# Shaping a minibinder against a Nocardia immunity protein

The target was immunity protein 51 of a polymorphic toxin system from Nocardia.

Target sequence, possibly one domain of the protein: MTDRETFAPLVFFEYDHKPGFYGLTLSDSHMVAAEPVFAEFGYYGNGYGWAGVARSATATLEAELFQRINFDAEAGSFVAFGQDPDALRQLGTLLRDALRDPAALRRLIAAGDPEWFD

Starting minibinder: QLSTKEFFLFLLRAAIVEGLKKSPKTNHMSEEELFEILKPMDEDELFEYVKKNPELKDDKSVKSAKKLYKHYEEV

This is the structural model for those sequences.
Amino acid sequence: MTDRETFAPLVFFEYDHKPGFYGLTLSDSHMVAAEPVFAEFGYYGNGYGWAGVARSATATLEAELFQRINFDAEAGSFVAFGQDPDALRQLGTLLRDALRDPAALRRLIAAGDPEWFD
Amino acid sequence: QLSTKEFFLFLLRAAIVEGLKKSPKTNHMSEEELFEILKPMDEDELFEYVKKNPELKDDKSVKSAKKLYKHYEEV
Repeated sequence: MTDRETFAPLVFFEYDHKPGFYGLTLSDSHMVAAEPVFAEFGYYGNGYGWAGVARSATATLEAELFQRINFDAEAGSFVAFGQDPDALRQLGTLLRDALRDPAALRRLIAAGDPEWFD
Repeated sequence: QLSTKEFFLFLLRAAIVEGLKKSPKTNHMSEEELFEILKPMDEDELFEYVKKNPELKDDKSVKSAKKLYKHYEEV
């Protein structure tokens, strides 16, 4: 069982064929509203942009905890995945909050490494 | 209820239905009718269906759902 709705519009999921692995994803259909905030920094609010935000969000948590999170981003989607579901849930909360609050999103973008957002 | 694989395939079908609703060839059909057409297709058939339909192949949401499914399968 997965709590797919907890971090909506992000989806938290388990990999059926790889027990003990979990994922957290955001699709492009849910990125449109945040595009203007990324544009303030000269970035695209696509899957690469959200991977940048996710990396910045991990900096607000213990680095050891987030060293277990892998990112797979494309223009149309963002996936964070790994074997630590609690770390992914914490990330899910932070990203959901950033989707809901432009000020929170601006802070994460501003705090991140510009190289993460290309 | 749904497995993760089934859920991502459902998302792909939903994206295809939305893409078909944009097309003059198919926008007269209800979402329910369009889902019934896609429902018996397995993942290979769905991917081939998208490949054969230029309007779907370039649709942003369809591309996104395809890539998410492929990520899921490849990890």

All structures and binding changes described here were computed, not measured in the lab.

## Helix 1 and helix 5

The first design carried K5Y+F8R in binder helix 1, and predicted affinity decreased sharply. Originally, the binder's Lys5 backbone had hydrogen-bonded to target Asp16, and its Phe8 had rested against target Phe13. The variant could not be placed reliably. A charge may have been unwelcome on that aromatic surface, but the substitutions were not separated. The starting design remained the current lead.

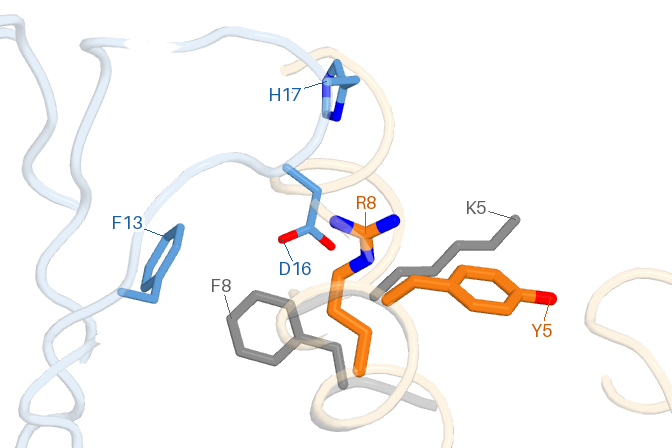
K5Y+F8R laid onto the earlier pose near target Phe13, Asp16 and His17, with old side chains gray, new ones orange and target residues blue. These views use one predicted model apiece and draw its polar contacts as dashes; the discussion ignores those that don't recur across predictions.

Next came F7Y+S61E+L68I, which was predicted to bind better. Binder Tyr7 kept the contacts with target Arg4 and Val11. In binder helix 5, position 61 went from grazing target Asp28 to leaning on Ser29, while position 68 shifted from target Thr25 to Ser27 and Ser77. Binder Phe8 also reached target Val11 and Thr25. This suggested a closer overall fit, and all three substitutions were carried forward.

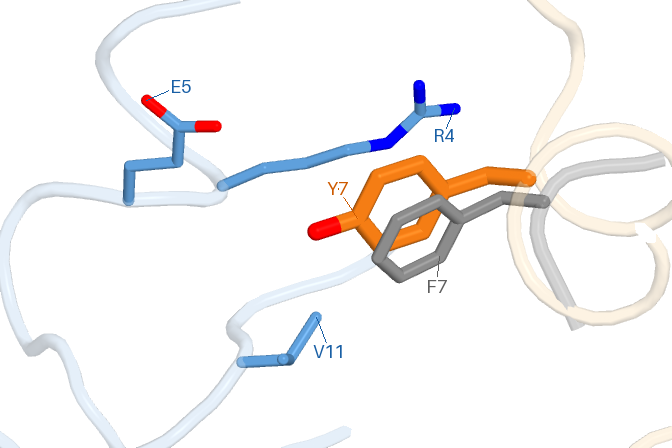
F7Y beside target Arg4, Glu5 and Val11.

With S64T+K67E+I68V, all in helix 5, predicted affinity was essentially unchanged. Binder Thr64 still hydrogen-bonded to target Asp28, but the smaller valine at 68 only skimmed the surface. At binder position 67, a salt bridge to target Glu74 became a meeting of like charges. We might have expected a penalty, and the contacts did not explain its absence. The current lead stayed.

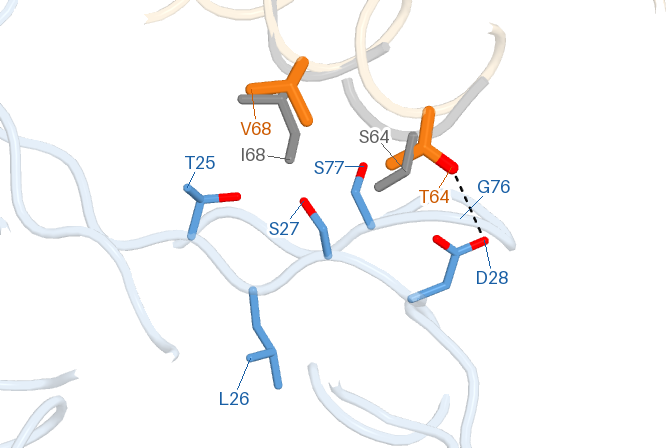
S64T+I68V with target Thr25 to Asp28, Gly76 and Ser77.

The design with E61V+V75S was predicted to bind worse. Binder Val61 hardly reached target Ser29, where glutamate had rested. At the binder's C-terminus, serine stayed against target Tyr15 but lost valine's contact with Phe81. Giving up nonpolar contact with that ring was one plausible cost, though either substitution could have been responsible.

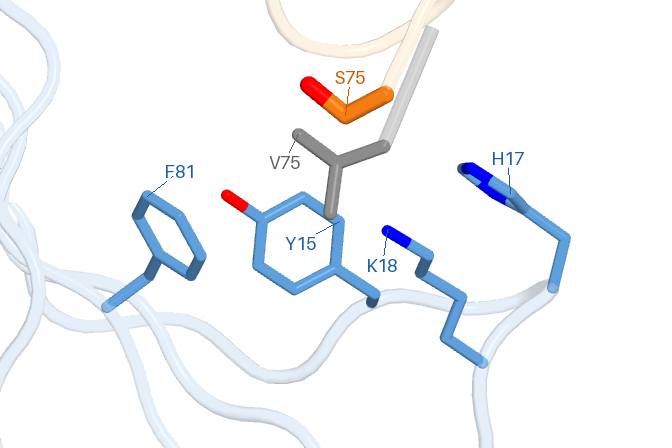
V75S among target Tyr15, His17, Lys18 and Phe81.

## Around target Asp16 and Asp28

T4Y, alone in helix 1, produced a large decrease in predicted affinity. The binder's threonine side chain had hydrogen-bonded to target Arg4, Asp16 and the backbone of Glu14. Tyrosine still lay against target Phe13 and Glu14, but only its backbone bond to Asp16 remained. Both residues have a hydroxyl, so why the difference? Probably because tyrosine holds it too far from the main chain to reach the same partners.

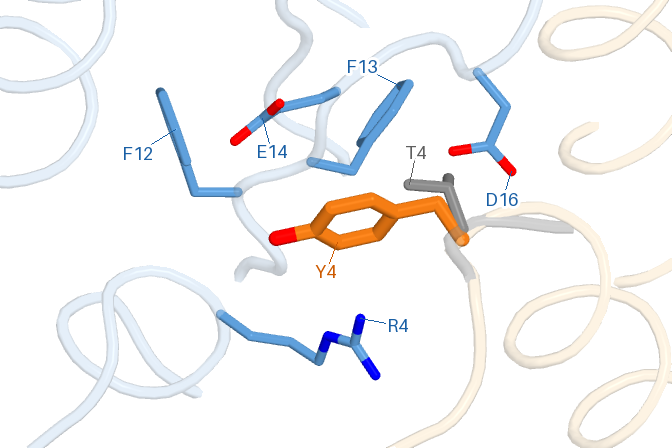
T4Y with target Arg4, Phe13, Glu14 and Asp16.

After S64A in helix 5, predicted affinity decreased. The binder's serine had hydrogen-bonded to the backbone of target Asp28 and Gly76, whereas alanine merely brushed them. Since alanine is serine without the hydroxyl, this was fairly direct evidence that the polar group mattered.

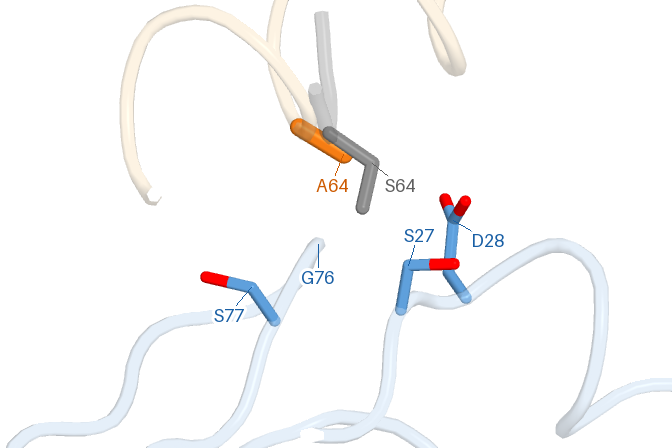
S64A facing target Ser27, Asp28, Gly76 and Ser77.

At the binder's N-terminus, Q1I gave a design predicted to bind worse. Glutamine had made only glancing contact with target Arg4, and isoleucine found no lasting partner. So small a change in contacts did not explain the result.

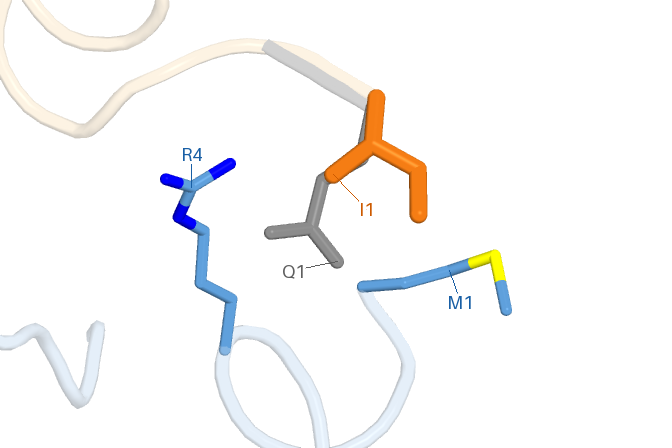
Q1I near target Met1 and Arg4.

T4W+K5I+Y72W altered both contacting helices and was predicted to bind far worse. In the current lead, binder Thr4, Lys5 and Tyr72 all hydrogen-bonded to target Asp16, and the tyrosine also lay against target Phe13, Tyr15 and His17. No dependable pose emerged for the variant. The tryptophans probably crowded this region while removing its hydroxyls.

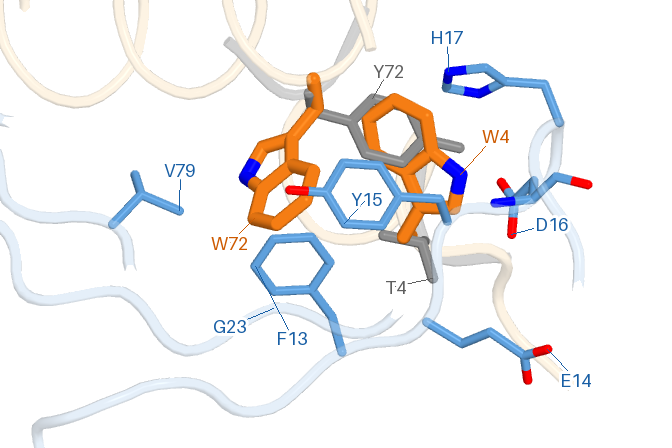
T4W+Y72W laid onto the earlier pose around target Phe13 to His17.

K60S, in helix 5, left predicted affinity about level. Serine hydrogen-bonded to target Asp28, which lysine had scarcely reached, while binder Phe8 lost contact with target Val11. A new hydrogen bond need not be a net gain, since polar groups give up water to form it. The substitution was not kept.

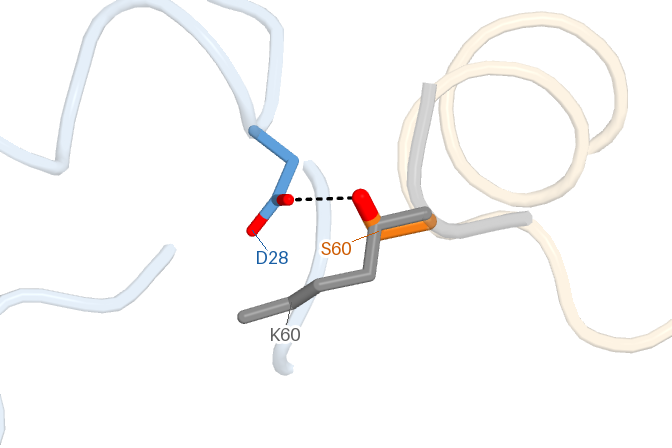
K60S next to target Asp28.

## The target's strands and neighbouring loops

For F8Q+S64T+I68H, predicted affinity decreased steeply. Binder Phe8 had covered target Val11, Phe13 and Thr25, binder Ser64 had bonded to the target backbone, and binder Ile68 had sat against target Ser27 and Ser77. The new complex was too uncertain to interpret. Because S64T had been tolerated in another combination, the polar replacements at 8 and 68 were the likelier causes.

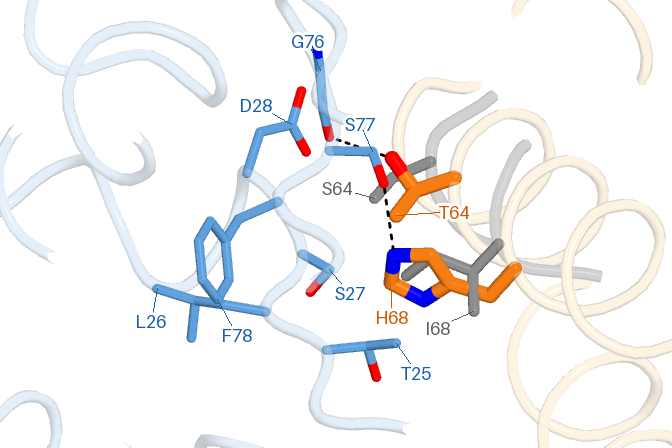
S64T+I68H with target Thr25 to Asp28 and Gly76 to Phe78.

Y7F restored the original residue in helix 1, and the design was predicted to bind about as well. Either ring rested on target Arg4 and Val11, so the hydroxyl seemed dispensable. That pointed to S61E, L68I or both as the source of the earlier gain. The current lead kept Tyr7.

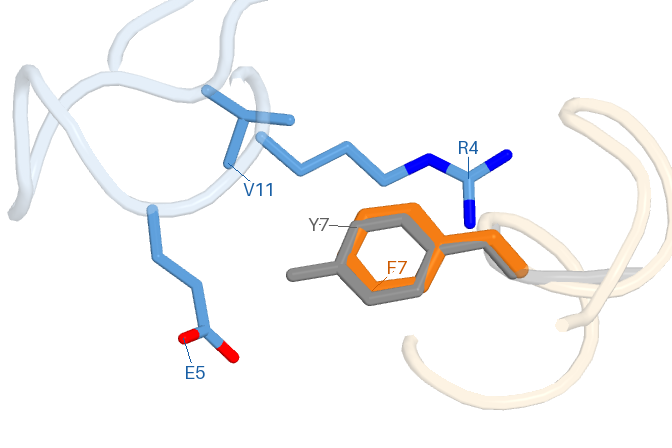
Y7F beside target Arg4, Glu5 and Val11.

Then came F8L+K67R, and predicted affinity increased greatly. Binder Leu8 touched only target Phe13, giving up Val11 and Thr25, while arginine preserved lysine's salt bridge to target Glu74. Nearby, binder Lys60 settled against target Asp28, binder Glu61 bonded to that residue's backbone, and binder Ser64 met target Ser27. Helix 5 may have seated more closely, although binder Thr4 and Tyr72 lost some contacts. Neither substitution could be credited alone, and both entered the current lead.

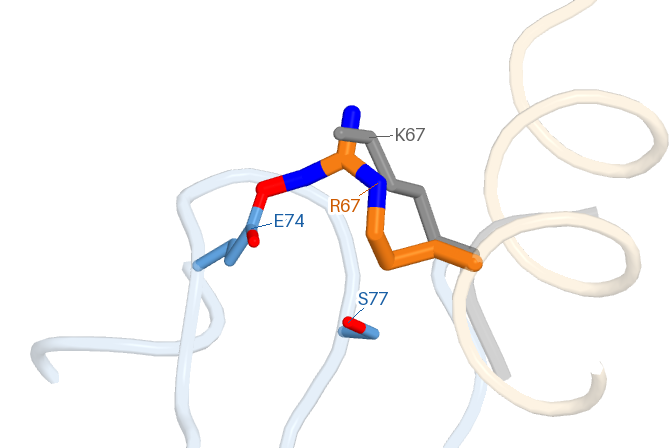
K67R with target Glu74 and Ser77.

## Along helix 5 to the C-terminus

The S64H+V75F design was predicted to bind much worse. Binder His64 reached target Ser27 and His30 but lost serine's bonds to the backbone of Asp28 and Gly76. Binder Glu61 also lost its hydrogen bonds along target Ser27 to Ser29. At position 75, phenylalanine kept valine's aromatic partners and added target Phe21. Histidine's bulk probably disturbed the polar network, although its effect was not isolated.

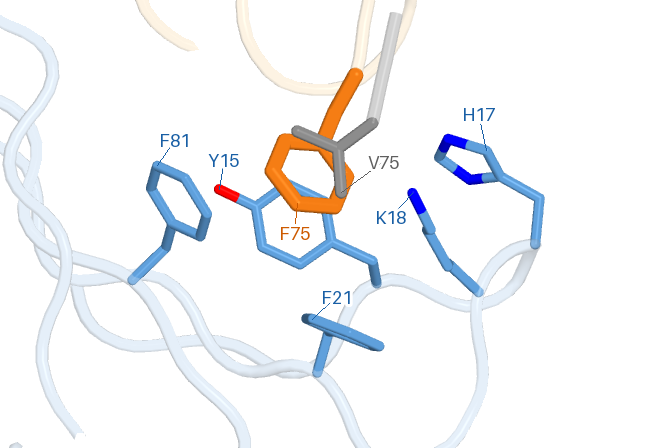
V75F among target Tyr15, Lys18, Phe21 and Phe81.

I68Y+Y72V brought a large decrease in predicted affinity. Binder Ile68 had fitted against target Thr25, Ser27 and Ser77, and binder Tyr72 had hydrogen-bonded to target Asp16 and His17. With no trustworthy structure for the variant, we could only infer that a ring was too large at 68, that valine was too short at 72, or both.

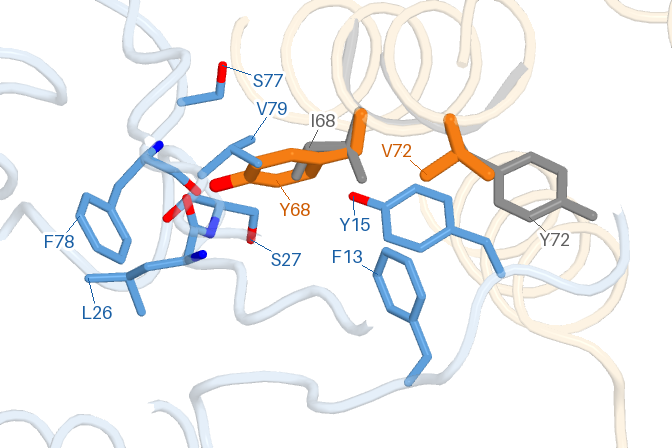
I68Y+Y72V laid onto the earlier pose near target Phe13, Tyr15, Ser27 and Ser77.

With A65Q, predicted affinity increased. Alanine at this helix 5 position had made no persistent contact, whereas glutamine hydrogen-bonded to target Ser27. Its length and amide apparently let it reach the target's hydroxyl without sacrificing an existing interaction. This design became the current lead.

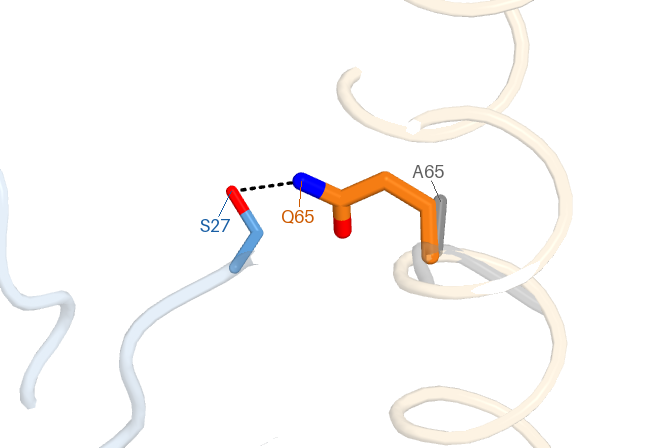
A65Q beside target Ser27.

Q1M+H71F+Y72T was predicted to bind far worse. Binder position 1 had no stable partner before or after. Phenylalanine at 71 stayed against target Asp72, Val79 and Phe81 but could not make histidine's hydrogen bonds to Tyr15 and Asp72. Threonine at binder position 72 touched target Phe13 and Tyr15 but lost the bonds to Asp16 and His17. Packing alone seemed insufficient here.

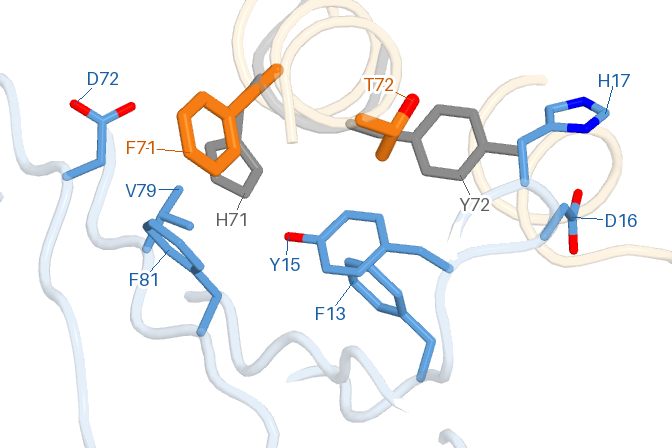
H71F+Y72T with target Tyr15, Asp16, His17, Asp72 and Phe81.

Following K60Y+R67E+Y72K, predicted affinity decreased heavily. Binder Lys60 had rested on target Asp28, binder Arg67 had formed salt bridges with target Asp72 and Glu74, and binder Tyr72 had engaged target Tyr15 to His17. The variant had no convincing placement. Charge repulsion could have contributed, but glutamate at 67 had been tolerated once, making the loss of the tyrosine a stronger suspect.

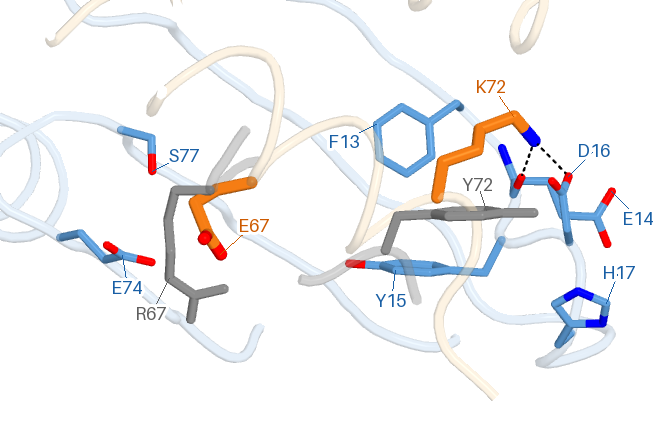
R67E+Y72K laid onto the earlier pose near target Tyr15, Asp16, His17 and Glu74.

The design carrying R67K+I68F was predicted to bind much worse. Lysine retained the salt bridges to target Asp72 and Glu74. Phenylalanine kept isoleucine's partners and added target Leu26 and Val79, yet binder Glu61 and Ser64 lost contacts with target Asp28, and binder Gln65 lost its bond to target Ser27. The ring may have wedged these neighbours away, though a cost from replacing arginine could not be excluded.

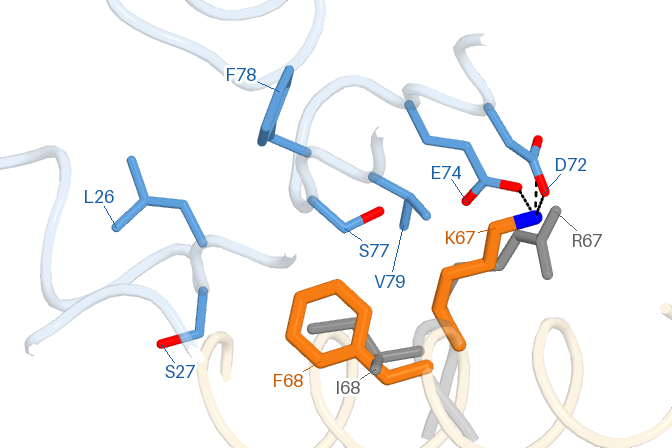
R67K+I68F with target Leu26, Ser27, Asp72, Glu74 and Val79.

## The whole interface

The best design overall carried F7Y+F8L+S61E+A65Q+K67R+L68I. Its interface was modelled with confidence, and it was predicted to bind far better than the starting design.

Final sequence: QLSTKEYLLFLLRAAIVEGLKKSPKTNHMSEEELFEILKPMDEDELFEYVKKNPELKDDKEVKSQKRIYKHYEEV

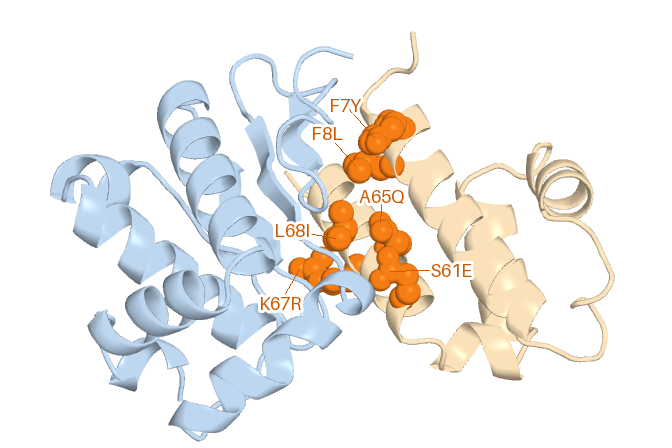
The final complex, with the target pale blue, the binder pale orange and side chains that differ from the start as orange spheres.

So what did this target want? In binder helix 1, the predictions favored threonine at 4, bonding to target Arg4 and the Glu14 backbone. Either phenylalanine or tyrosine served at 7, over target Arg4 and Val11. At 8 they favored a nonpolar side chain against target Phe13, with leucine in the best design.

In binder helix 5, they favored polar partners for target Ser27 to Ser29: glutamate at 61, a small hydroxyl-bearing residue at 64 and glutamine at 65. Alongside these belonged a compact aliphatic residue at 68, such as isoleucine. Arginine at 67 complemented target Asp72 and Glu74, although the need for a positive charge was not established. Toward the C-terminus, they favored rings able to hydrogen-bond, histidine at 71 and tyrosine at 72, followed by valine at 75 against target Tyr15 and Phe81. Among all these preferences, only those at 4, 7, 64 and 65 rested on single substitutions.

The predictions argued against bulky rings at binder positions 4, 64 and 68, polar or charged residues at 8, and replacing binder Tyr72. Above all, they disfavored designs that gained packing at the expense of the surrounding hydrogen bonds.